Engineer: The target is an ANR family transcriptional regulator from Xenorhabdus.

Target sequence: MKNETYLDIANTAIQMEKEEKYDLAASYWGKARSVATSINAQLWSEYRQEHNEKRHLLHTGYSKAKITLREGL

Starting minibinder sequence: MSEKKRYRLAFLLHEAKVYIKMAKKSGGEKGKEFYPIFSRIYDLVKNYPDEISDELLDRLVDEADKATEEIQAYVNSQ

Here is the predicted structure of the unmutated complex.
């Protein structure tokens, strides 16, 4: 499992982050971790996965609150 | 404080918490470089969330984003 495979997956995860698709970004960081061969790459991808999972929950919560406020009353 | 600002602060707090944990585990030169940045962000957002202006929040997010890119580049060079 070479750096090129990890890098391709990590770059895809970053693209998902830029598109605010944080659930997909977390999934791709998980895949990157599964192919990472260095400890720093494993730690980085693990933390990015955890971070994007939280980011998704916060983003979804903000969006739902915003929609409910507009539709309510 | 607005709901958007609350979500941004919660996000920033979690990001800082995660990177502090990473800095402690890796312990290398990059950990030493970024630990103070995220420790300061964590302390500010944890202890003084109502006192963070929109302008300061934008700067803290930008600092966090720049640190993230530098760590990514470092990992990619390994």
């Amino acid at each position: 499992m070479k750096n090129e495979t990890y890098l391709d997956i990590a770059n895809t995860a970053i693209q998902m982050e830029k598109e605010e698709k944080y659930d997909l970004a977390a999934s791709y960081w998980g895949k990157a971790r599964s192919v990472a061969t260095s400890i720093n790459a494993q730690l980085w991808s693990e933390y990015r996965q955890e971070h994007n999972e939280k980011r998704h929950l916060l983003h979804t919560g903000y969006s739902k609150a915003k929609i409910t406020l507009r539709e309510g009353l | 404080m607005s709901e958007k600002k609350r979500y941004r602060l919660a996000f920033l707090l979690h990001e800082a918490k995660v990177y502090i944990k990473m800095a402690k585990k890796s312990g290398g030169e990059k950990g030493k470089e970024f630990y103070p940045i995220f420790s300061r962000i964590y302390d500010l957002v944890k202890n003084y969330p109502d006192e963070i202006s929109d302008e300061l929040l934008d700067r803290l997010v930008d600092e966090a984003d720049k640190a993230t890119e530098e760590i990514q580049a470092y990992v990619n060079s390994q």

Every structure and binding outcome here is a computational prediction, not a measurement. What does V75I do in the first round?

Analyst: Predicted binding is essentially unchanged. On the binder's third helix, valine and isoleucine both rest against target N40, A41 and W44, so the extra methyl group seems to fit without adding anything. The starting design remains the running best.

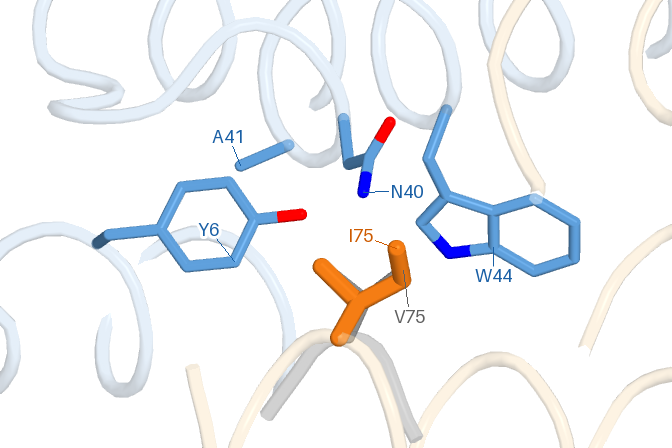
V75I beside target N40, A41 and W44, with the old side chain gray, the new one orange and target residues blue. Each close-up shows one of several predicted models, with close polar atoms joined by dashes; the text goes by what most predictions agree on, which may be fewer bonds.

Engineer: What about Q72Y, on the same helix?

Analyst: Predicted binding is weaker. Glutamine touches target I14 and W44 and hydrogen-bonds to W44. Tyrosine cannot be placed reliably, so losing that bond is only a possible explanation. Glutamine stays.

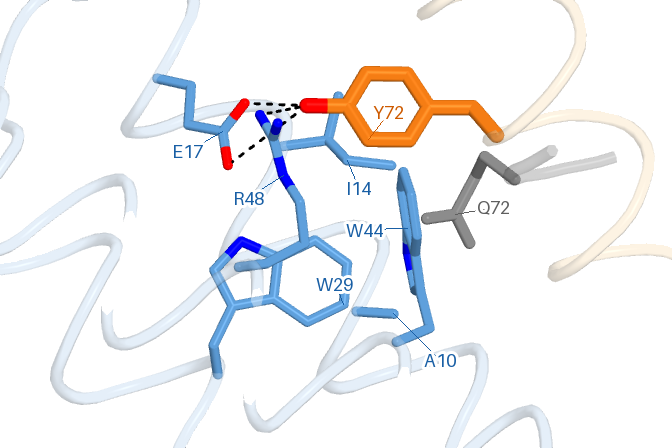
Q72Y with target I14, W44 and R48.

Engineer: And K25A, on the first helix?

Analyst: It is predicted to be tolerated, with no gain to carry forward. Lysine hydrogen-bonds to target Y47. Alanine's placement is uncertain, but its side chain cannot make that bond, which suggests the bond is dispensable here.

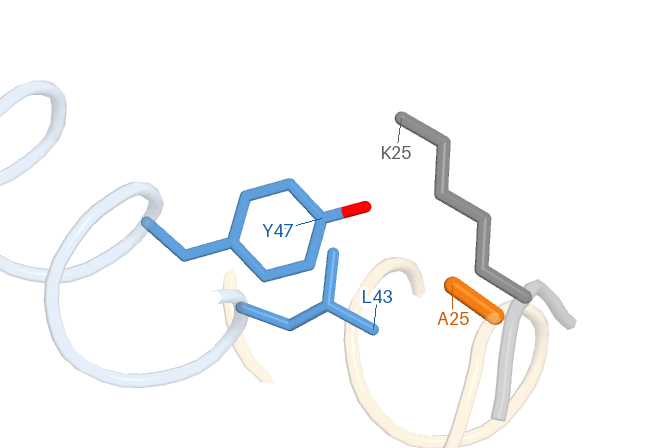
K25A with target L43 and Y47.

Engineer: How does H14D fare?

Analyst: The design is about as likely to bind, by the model. This first-helix histidine lies against target E50, H51 and K54. Aspartate has no dependable modelled position, so the contacts do not explain why it is accepted. Histidine is retained.

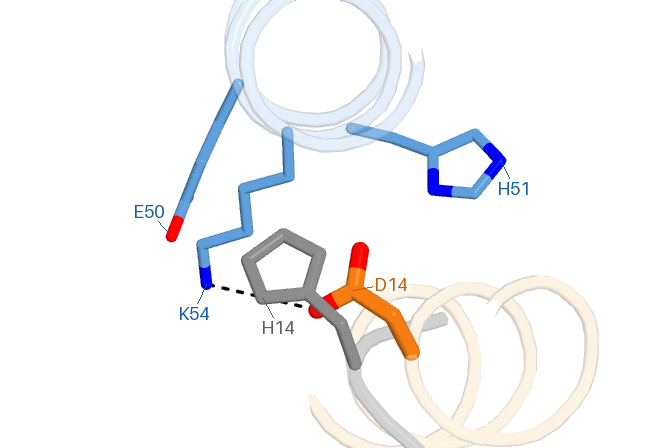
H14D with target E50, H51 and K54.

Engineer: What happens with V18K, a turn further along?

Analyst: It is predicted to be damaging and is dropped. Valine sits against target Y47, while lysine's position is unresolved. A long, charged side chain may be a poor replacement for a hydrophobic one beside that ring.

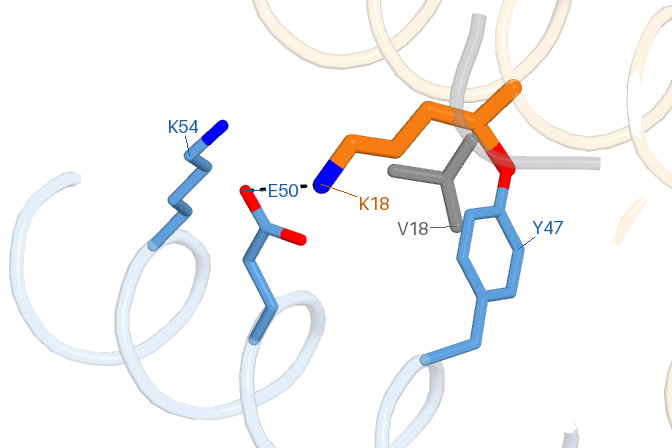
V18K with target Y47, E50 and K54.

Engineer: And E3D, near the binder's N-terminus?

Analyst: Predicted binding holds steady, and the running best stands. Glutamate leans on target Y62, whereas the shorter aspartate only grazes it. That contact probably contributes little.

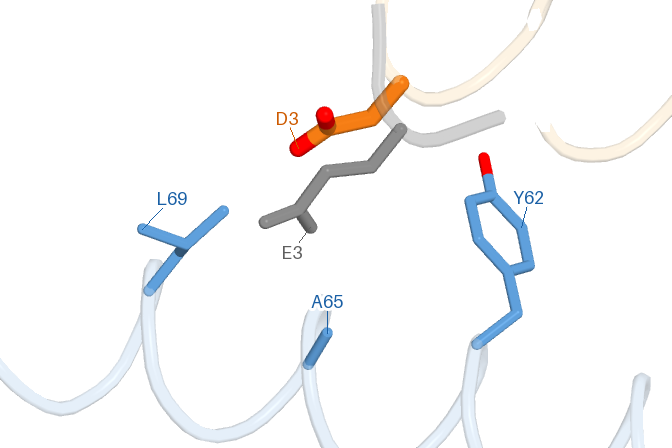
E3D with target Y62, A65 and L69.

Engineer: What does V18L do?

Analyst: It is predicted to be tolerated, though not adopted. Leucine trades valine's contact with target Y47 for contacts with target E50 and H51. Taken with the lysine result, this suggests hydrophobic character matters more here than exact shape.

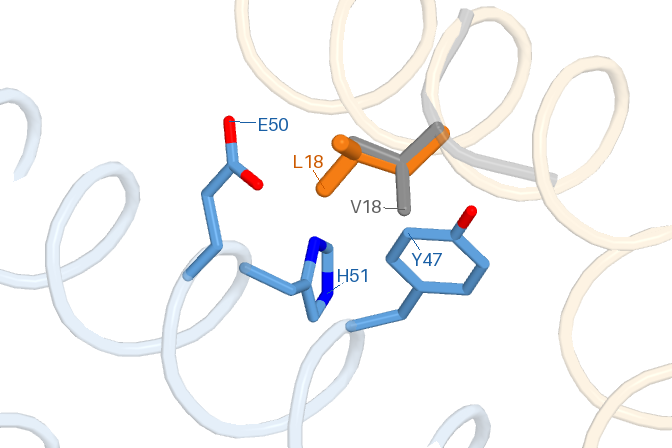
V18L with target Y47, E50 and H51.

Engineer: Back on the third helix, what comes of Q72M?

Analyst: The design is less likely to bind, by the model, so glutamine stays. Methionine's placement is uncertain. It is close to glutamine in size but lacks the amide that can hydrogen-bond to target W44. Since tyrosine also weakens predicted binding, the site may need a polar group with glutamine's particular reach.

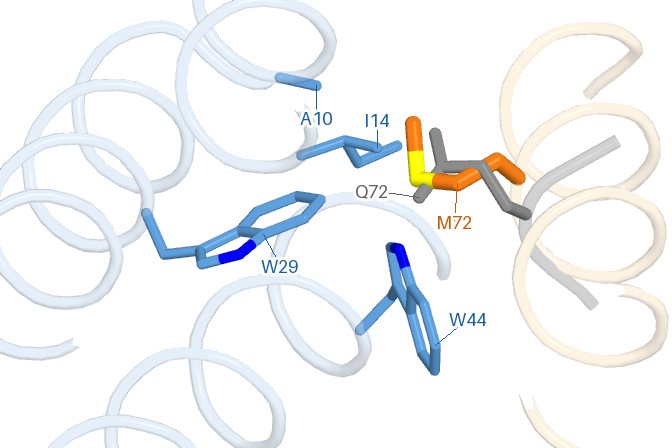
Q72M with target A10, I14, W29 and W44.

Engineer: How about F11V, in the first helix?

Analyst: Predicted binding is far stronger, and this becomes the running best. Phenylalanine touches target H51, R55 and L58, while valine keeps only R55. Elsewhere, though, binder E15 gains a salt bridge with target R48, and binder M22 reaches target L43. The bulky ring may keep the helix from settling against the target, so a residue's own contacts can be a poor guide to its value.

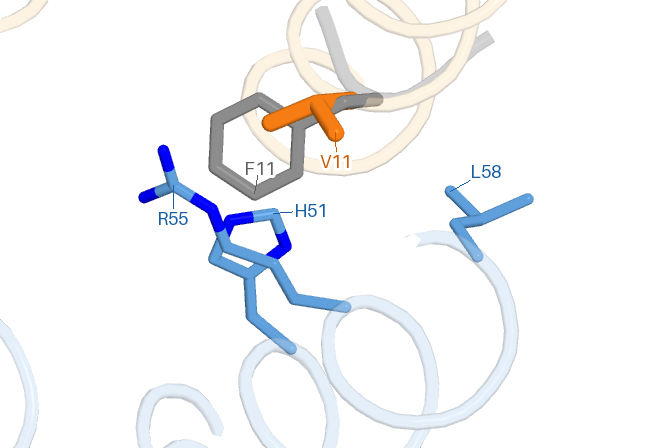
F11V with target H51, R55 and L58.

Engineer: With V11 in place, what does H14S do?

Analyst: It is predicted to be damaging. In the running best, histidine lies against target E50, H51 and K54 and also hydrogen-bonds to H51. Serine preserves a bond to H51 but gives up the packing. Binder V18 also loses contact with target E50, while binder M22 picks up target N40. The hydrogen bond alone appears insufficient in this version of the binder, and histidine is kept.

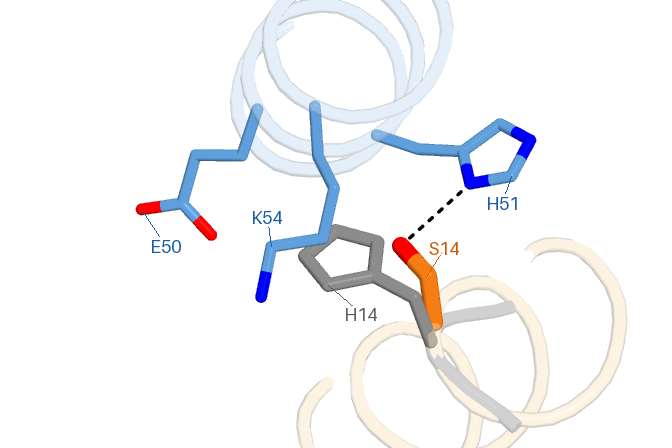
H14S with target E50, H51 and K54.

Engineer: And K4I, near the start of that helix?

Analyst: Predicted binding is about the same, so the substitution is not taken forward. Lysine and isoleucine both rest on target Y62. Either can offer a hydrocarbon surface to the ring, and the charge seems to matter little.

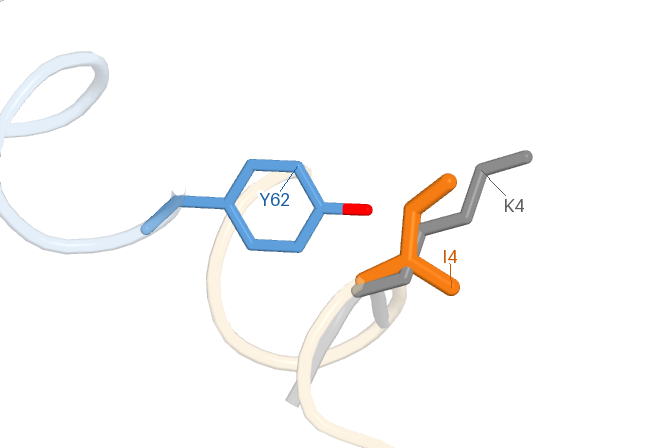
K4I with target Y62.

Engineer: What is the effect of V11I?

Analyst: It is predicted to be tolerated. Isoleucine touches target R55, just as valine does. Both are branched aliphatic residues smaller than phenylalanine, which fits the idea that this position has room for an extra methyl group but is poorly suited to the ring. Valine remains.

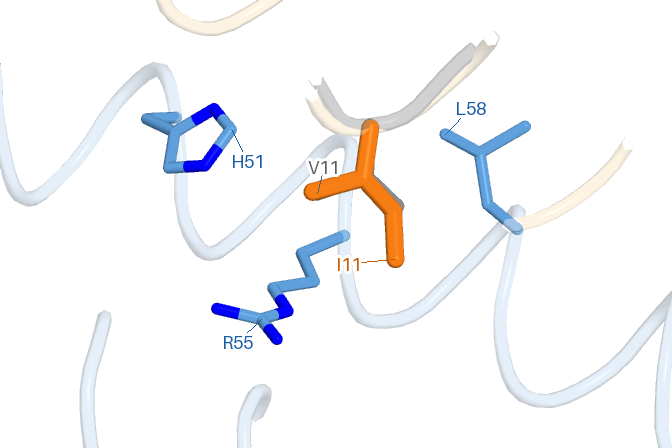
V11I with target H51, R55 and L58.

Engineer: How does K21R fare, further along the first helix?

Analyst: The design is about as likely to bind as the running best, by the model. Lysine lies against target Y47 and forms a salt bridge with target E50. Arginine keeps the bridge and loses the Y47 contact, so either positive side chain seems adequate opposite that glutamate. Lysine is retained.

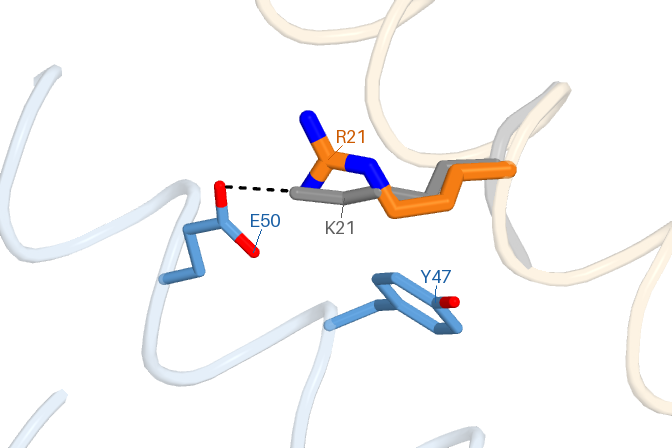
K21R with target Y47 and E50.

Engineer: What about H14Y?

Analyst: Predicted binding is far weaker, and histidine stays. Tyrosine touches only target K54, losing histidine's contacts with target E50 and H51, including the hydrogen bond. The salt bridge from binder E15 to target R48 goes too, as does the contact between binder M22 and target L43. The larger ring may shift the helix away from its favored seat. Aspartate's neutral result comes from the design that still has F11, so the preference for histidine may depend on how the helix sits.

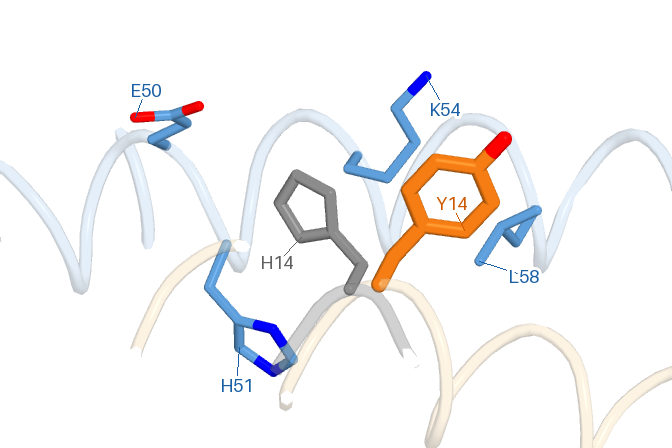
H14Y with target E50, H51, K54 and L58.

Engineer: And T68W, on the third helix?

Analyst: It is predicted to be damaging and is set aside. Threonine touches target W44, while tryptophan reaches W44, R48 and H51. The added contacts do not explain the decline, though such a large side chain may crowd a patch that the binder's first helix also uses.

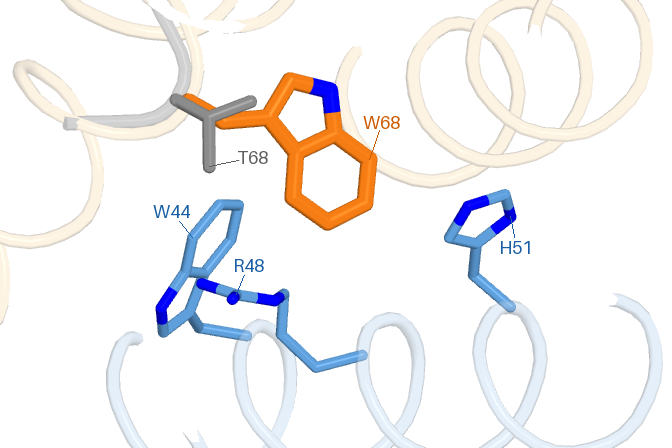
T68W with target W44, R48 and H51.

Engineer: What does S26L do, toward the end of the first helix?

Analyst: It is predicted to be advantageous and joins F11V in the running best. Serine only brushes target N40 and L43, whereas leucine sits against N40. Binder V11 also gains target L58, and binder Y19 gains target R48 and H51. The larger hydrophobic side chain may fill space at the edge of the interface and adjust the fit along the helix. Binder E15 loses its salt bridge to target R48, and binder M22 its contact with target L43, so neither appears essential to the predicted binding.

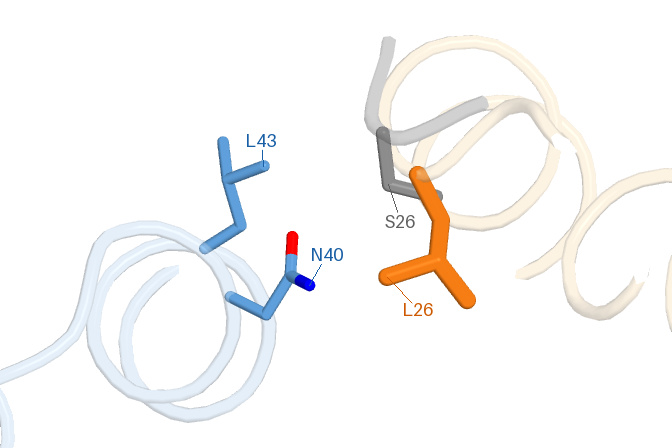
S26L with target N40 and L43.

Engineer: Which design is best overall?

Analyst: The one carrying F11V+S26L. Its predicted binding is far stronger than that of the starting design, and its interface is modelled with confidence.

Final sequence: MSEKKRYRLAVLLHEAKVYIKMAKKLGGEKGKEFYPIFSRIYDLVKNYPDEISDELLDRLVDEADKATEEIQAYVNSQ

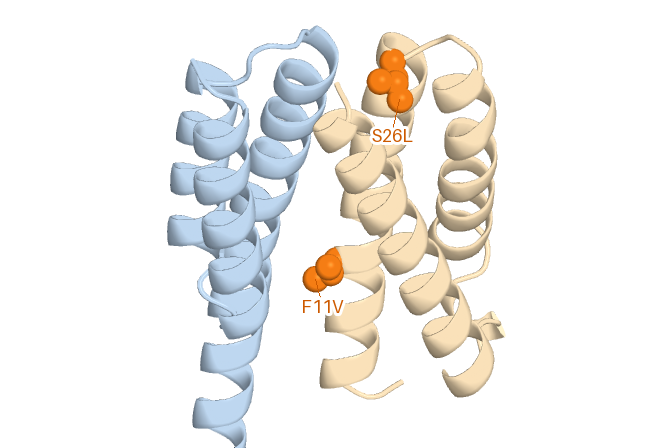
The whole final complex, with the target pale blue, the binder pale orange and the side chains changed by F11V+S26L as orange spheres.

Engineer: What does this target want from a binder?

Analyst: The predictions favor a first helix lying along the target's helical surface from N40 to Y62, with the third helix closing around target W44. Binder Y7, A10 and V11 cover target L58, while binder Y19 and M22 meet target W44 and Y47. Binder T68, I71 and V75 also surround W44. For Y7, A10, Y19, M22 and I71, the evidence is only their modelled contacts, since no round changes them.

On the binder, the model prefers a compact branched residue at 11, valine or isoleucine, and leucine over serine at 26. With V11 present, it favors histidine at 14, which both packs against and hydrogen-bonds to target H51. Position 18 suits valine or leucine, and position 72 suits glutamine, which hydrogen-bonds to target Y6, W44 and R48 in the final design. Either lysine or arginine serves at 21, opposite target E50, and binder positions 3, 4, 25 and 75 each accept the one alternative tried.

The predictions argue against phenylalanine at 11, tyrosine or serine at 14, lysine at 18, tryptophan at 68, and tyrosine or methionine at 72. Wherever a large aromatic is compared with a smaller side chain in these rounds, the smaller one gives stronger predicted binding, even when the ring touches more of the target.